# Nanobody design against an Acinetobacter junii RraB domain protein

The target is a regulator of ribonuclease activity B (RraB) domain-containing protein from Acinetobacter junii.

Target sequence: MGGLPSNRAVVENLLHHGDRLEIARPVCHWLFFQNETDLAECVHKTQALGFEVVQIDQLDDEHMKFSLQISRIDHVDQYSIDRCTLELLELCKLYNAEYDGWETEVVID

The site spans a sheet bearing aromatic W30 and F32 and acidic E98, D100 and E103, a helical stretch from V10 to H17, and loops around P5 and M64.

The binder is a 115-residue nanobody, numbered sequentially rather than by an antibody scheme. Each mutant is compared with the working design, the best so far. All structures and binding effects here come from computation, not experiment.

Starting nanobody: QVQLQESGGGLVQAGGSLRLSCAVSGIDISHRRAYWYRQAPGKQRELVAIIRRSGKALYADSAKGRFTISRDNTKNTVYLQMDNLKPEDTAVYYCNASDLGISYWGQGTQVTVSS

The two are predicted to dock like this:
């Protein structure tokens, strides 16, 4: 997993910054692929789930040849983000991709 | 307060080199994912390099063999060494770092490569 922080640690960090987790916000996710076919199929699956492609980059690496950044408006309470990341982890398993975590902005209200 | 401050940009002739620095304050960059992006006028921002939490570096294909990202944990600084620069490398270069899911951006530094 490359030392990814747990969802709980991220959620607690958001709470520490004054985010009440009540407002859905854009949540960005990183996925890495070994080949273009797996990337293309996973992109279609994520779009069917309501994700938008933010960026695709071709990488100079023996194993991680492509990066995919996707985003969707989601709540980030523990339950919501655990369901989201579990679903993405299952897609990564199906398409031999590596899930490299999620990022969002603090929402204060 | 987390701040990312890029430096080291400037005007350079094709074939030359520059070293960009991203000085980080407010968080410990040790074991944090950091990125260099660039954006040319009128173009979409593109990834240049990633240094992962493990320290593994990944590079955009456009940077192949010419750029090196590194992290100096004692100086809390991320670097991008850029060699054999080409006019198409002309862009504003941005540092980005993630701290437990929260993304922080620098203000950018201009790199201009003349032919």

## 1. S30D and R33I

In CDR1, S30 has no lasting target contact, while R33 forms salt bridges with target D100 and E103 and hydrogen-bonds to the D100 backbone. The pair of edits is predicted to be damaging. D30 stays clear of the target, and I33 only grazes target D100. Losing a positive charge beside these acids is the likely cost, though neither edit is tested alone.

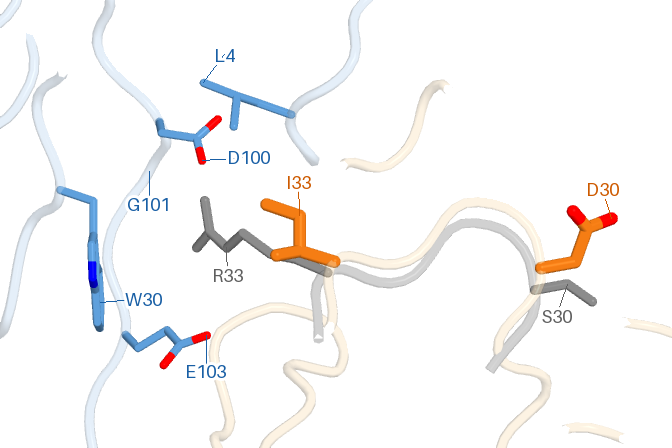
R33I and S30D with target W30, D100 and E103, showing old side chains in gray, new ones in orange and target residues in blue. The close-ups each come from a single predicted structure, whose polar contacts are dashed; the description keeps to bonds found in a majority of the models.

## 2. S54D and S98R

S54 in CDR2 brushes target G2, and S98 in CDR3 hydrogen-bonds to target E103. The modelled interface improves, and both edits enter the working design. R98 forms a salt bridge with target E103, which loses its bonds to binder R33 and Y35, while D54 merely skims target M1. The new charge pair plausibly explains the gain, but its share is not isolated.

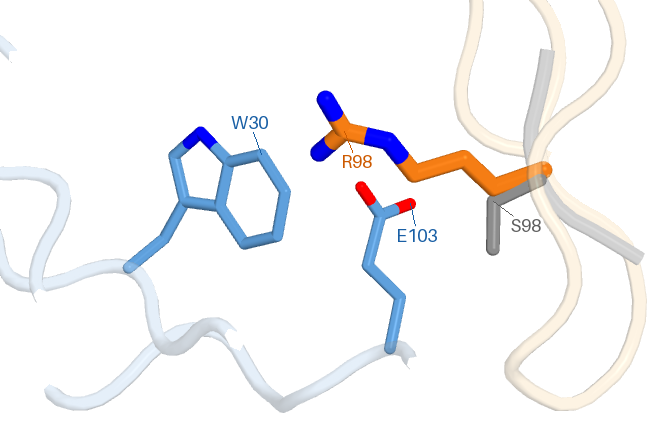
S98R with target W30 and E103.

## 3. R52K and D99S

R52 in CDR2 lies against target M64 and forms salt bridges with E98 and D100. The backbone of D99 in CDR3 hydrogen-bonds to target N13. Predicted affinity is much lower. K52 retains only the bridge to target E98, and S99 hardly reaches N13. Either change could be responsible.

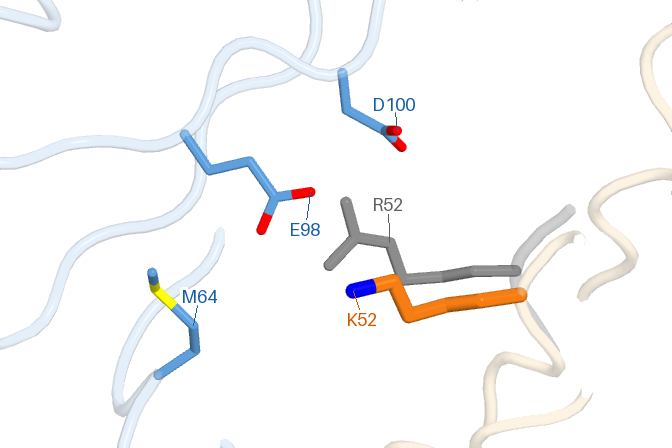
R52K with target M64, E98 and D100.

## 4. R52H and L100I

R52 pairs with target E98 and D100. L100 in CDR3 rests against target P5 and N13, with a backbone hydrogen bond to N13. This mutant underperforms badly in silico and cannot be placed reliably on the target. Histidine is shorter and mostly uncharged, and isoleucine branches close to the backbone, so either might disturb the fit.

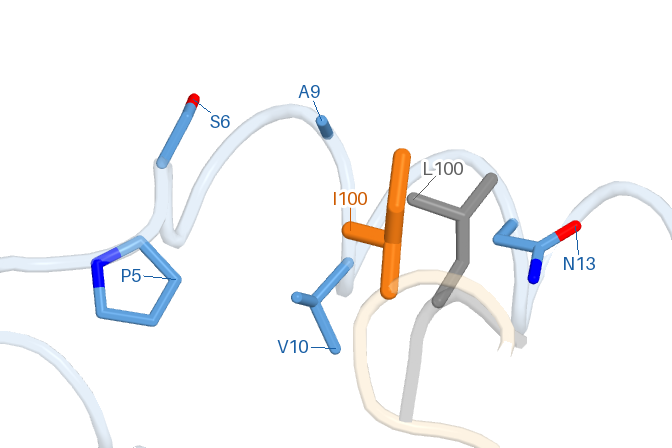
L100I with target P5, V10 and N13.

## 5. G101R

Binder G101 in CDR3 makes a backbone-to-backbone hydrogen bond with target T104. The edit is computed to be strongly unfavorable, and the binding mode becomes uncertain. Such a close backbone approach probably leaves little room for a side chain.

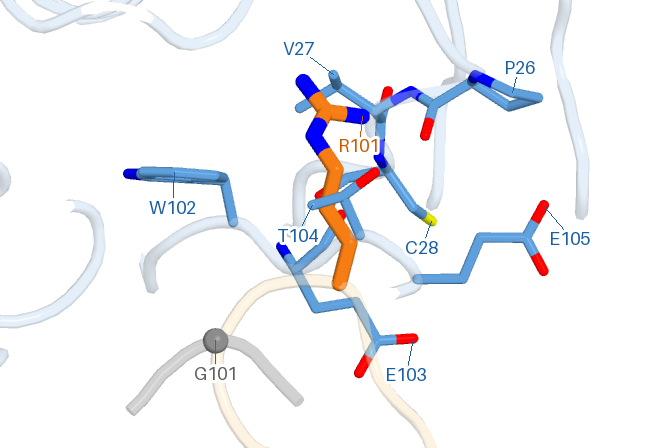
G101R laid onto the earlier design's pose, with target C28, W102 and T104.

## 6. L100M

Methionine replaces the leucine that sits against target P5 and N13. Predicted affinity is lower. M100 keeps those contacts, including the backbone bond, and also reaches target A9. The contacts do not explain the decline, although a more flexible chain may cost more to hold in place.

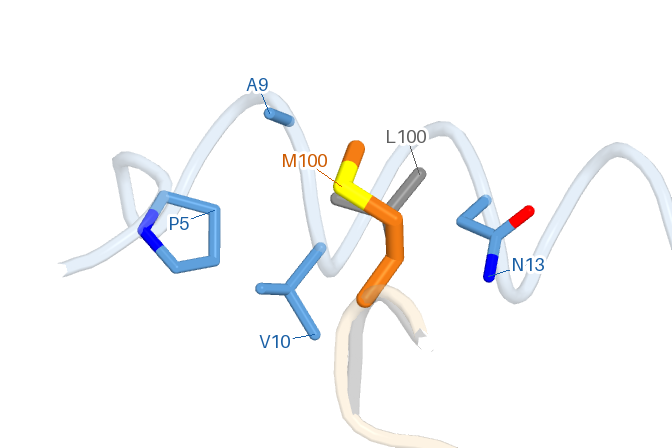
L100M with target P5, A9 and N13.

## 7. I50V

I50 in CDR2 leans on the ring of target F32. The modelled interface deteriorates sharply. Valine, one carbon shorter, has no persistent contact with the target, suggesting that this hydrophobic patch needs isoleucine's reach.

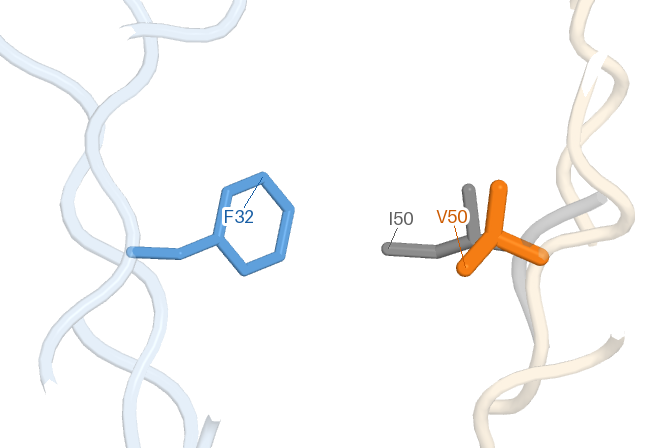
I50V with target F32.

## 8. L58V

L58 in CDR2 nestles among target F32, D61 and M64. The edit is predicted to be severely damaging. V58 touches target L59 and M64 but misses F32, and binder R52 loses its bridge to target D100. The shorter side chain appears to loosen the surrounding CDR2 contacts too.

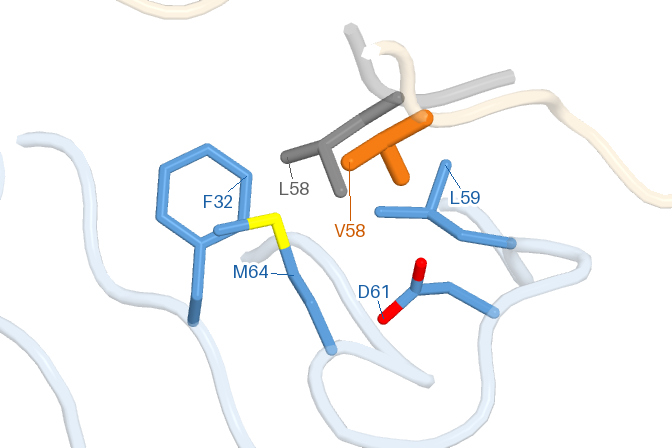
L58V with target F32, L59, D61 and M64.

## 9. L100N

A polar amide replaces the leucine facing target P5 and N13. The mutant falls far short of the working design in silico. N100 touches target V10 instead and lacks the backbone bond to N13, while binder L58 parts from target F32. This spot seems to need a nonpolar side chain to seat the loop.

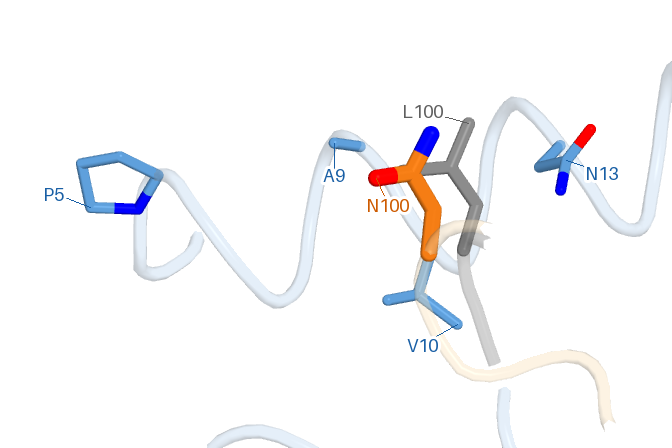
L100N with target P5, V10 and N13.

## 10. I102S

I102 in CDR3 fits against target L14, H17 and V106. Serine here is computed to be highly unfavorable, and no dependable binding mode emerges. A small polar residue presumably leaves this largely hydrophobic patch unfilled, removing an anchor.

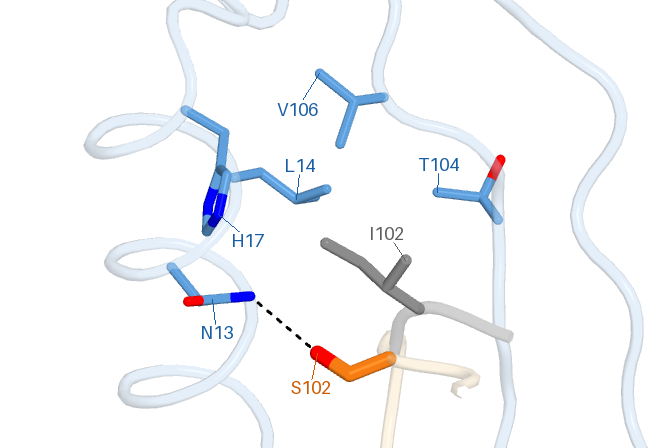
I102S with target L14, H17 and V106.

## 11. L100F

An aromatic ring replaces the leucine beside target P5 and N13. The modelled interface deteriorates. F100 contacts target A9, V10 and N13, but gives up P5 and the backbone bond. Methionine and phenylalanine both cost less than asparagine, suggesting that hydrophobicity helps and leucine's shape fits best.

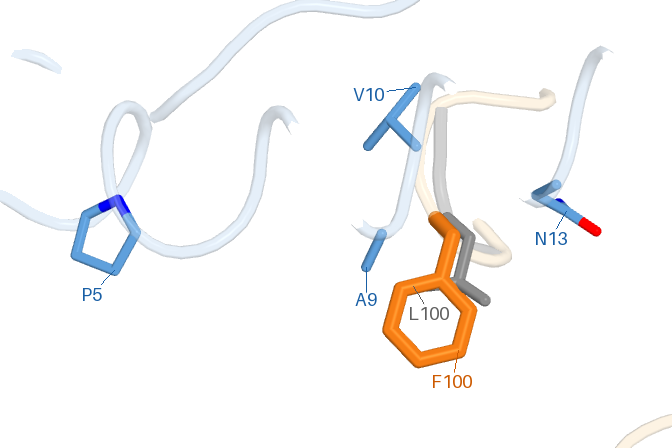
L100F with target P5, A9, V10 and N13.

## 12. D99L

D99 meets target N13 through a backbone hydrogen bond. With leucine, predicted affinity is far lower. L99 loses touch with the target, and the contacts of binder R52 with target D100 and binder L58 with target F32 disappear. The aspartate side chain may act indirectly, by holding CDR3 in shape.

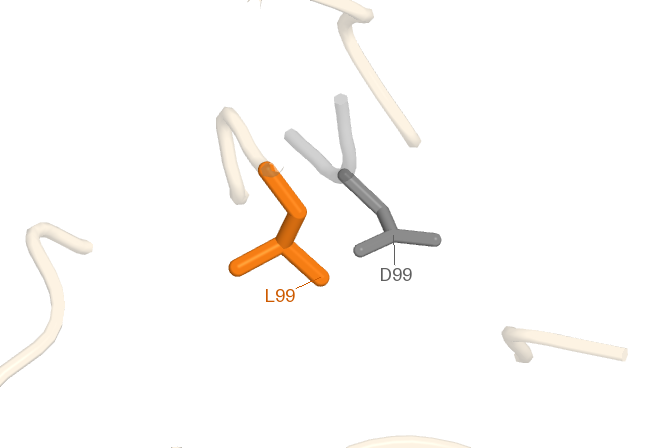
D99L, with no target residue close enough to be drawn.

## 13. D99T and G101N

Binder D99 and G101 make backbone hydrogen bonds to target N13 and T104, respectively. Together the edits are predicted to be very damaging. The nanobody shifts: T99 hydrogen-bonds to target E105, N101 grazes target C28, V54 and S71, and binder I50 leaves target F32. Losing the original backbone bonds probably unseats CDR3, though the two edits cannot be separated.

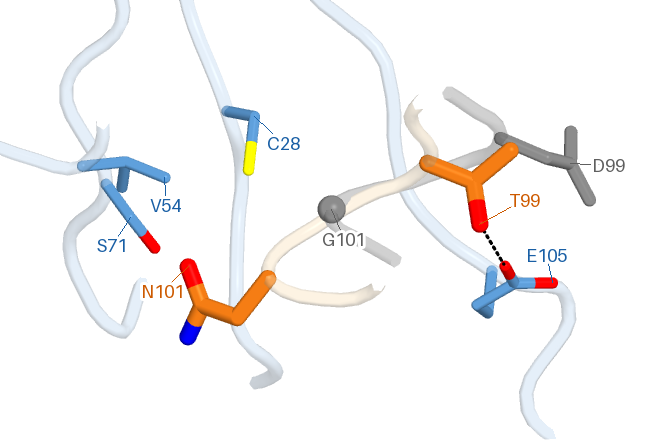
G101N and D99T with target C28, V54, S71 and E105, the old binder laid onto the new pose.

## 14. R53D

R53 in CDR2 lies along target G3 and P5 and hydrogen-bonds to the G3 backbone. The mutant outperforms the working design in silico and replaces it. D53 still bonds to the G3 backbone and now touches target G2, while binder L47 gains contact with target W30. A short carboxylate may suit the exposed backbone amides near the target's N-terminus.

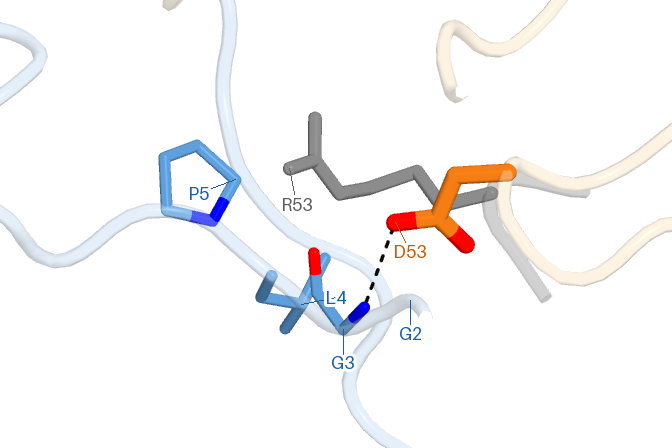
R53D with target G2, G3 and P5.

## 15. R52T and D53K

R52 bridges to target E98 and D100, and D53 contacts target G2 and G3. The combination is computed to be very unfavorable. Neither new residue engages the target, and binder Y35, L47 and L58 lose their contacts with target W30 or F32. Removing the charge at 52 is a plausible cause, but D53K may contribute.

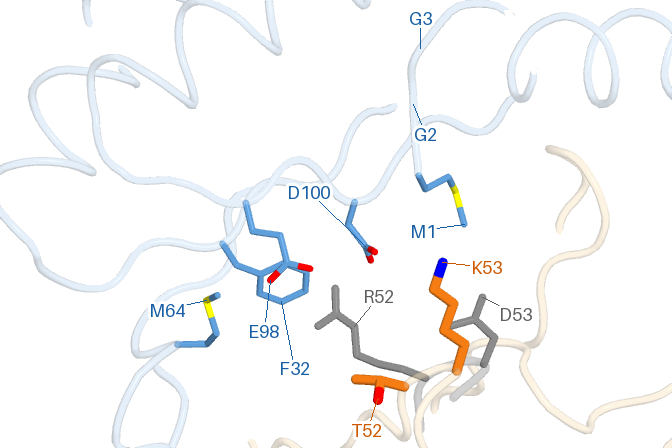
R52T and D53K with target G2, G3, E98 and D100.

## 16. A57L

A57 in CDR2 makes no regular contact with the target. Leucine is predicted to be advantageous and joins the working design. L57 also stays off the target, but binder K56 now touches target M64, and binder R45 and S103 hydrogen-bond to target Q55 and T104, respectively. The effect appears indirect, and its mechanism is unclear.

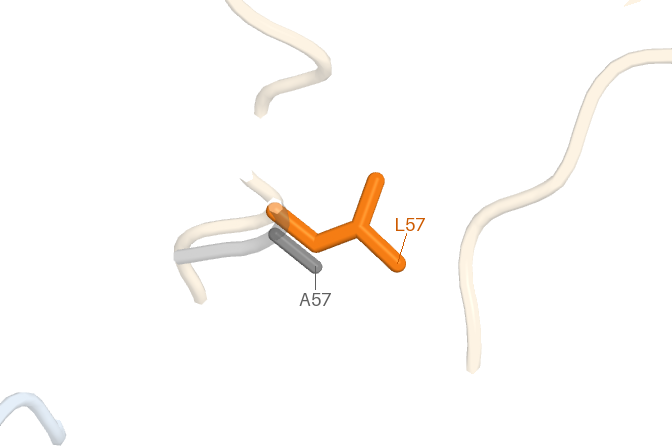
A57L, with no target residue near enough to be drawn.

## 17. R52K

Lysine replaces the arginine that touches target M64 and pairs with E98 and D100. The edit is predicted to be tolerated, with essentially no change, and the working design keeps arginine. K52 preserves the salt bridges and touches target F32 instead of M64, so a long, positive side chain seems sufficient. This points to D99S as the problem in mutant 3, although the background has since changed.

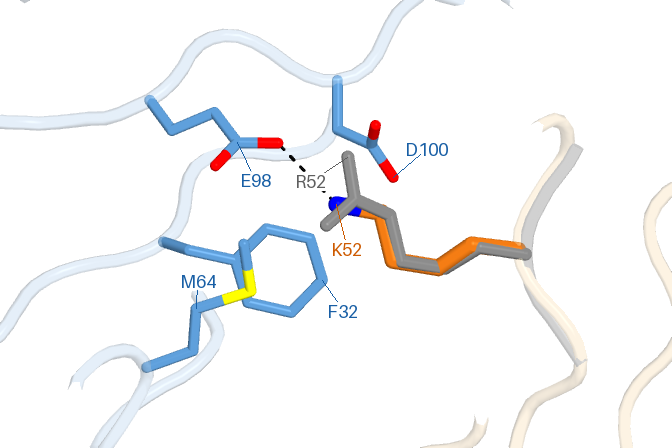
R52K with target F32, M64, E98 and D100.

## What the target wants

The best design carries R53D, S54D, A57L and S98R. It is confidently modelled, and its predicted affinity is much higher than that of the starting nanobody.

Final nanobody: QVQLQESGGGLVQAGGSLRLSCAVSGIDISHRRAYWYRQAPGKQRELVAIIRDDGKLLYADSAKGRFTISRDNTKNTVYLQMDNLKPEDTAVYYCNARDLGISYWGQGTQVTVSS

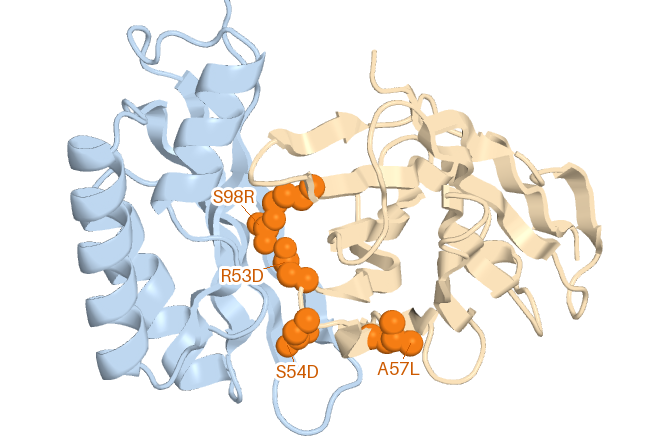
The final complex, with the target in pale blue, the binder in pale orange and side chains that differ from the start as orange spheres.

The predictions favor positive side chains facing target E98, D100 and E103: arginine or lysine at binder 52 and, on evidence from paired edits, arginine at 33 and 98. Toward the target's N-terminus, they prefer aspartate to arginine at binder 53.

They also favor closely fitted hydrophobic residues: binder I50 and L58 against target F32, L100 against target P5 and N13, and I102 against target L14, H17 and V106. Binder D99 and G101 appear to support CDR3's backbone bonds to target N13 and T104, and leucine at binder 57 helps without touching the target.

The changes to avoid, by these predictions, are shortening binder 50 or 58, placing polar residues at 100 or 102, exchanging L100 for a longer or bulkier hydrophobe, replacing D99 or G101, and probably removing the positive charge at 33 or 52.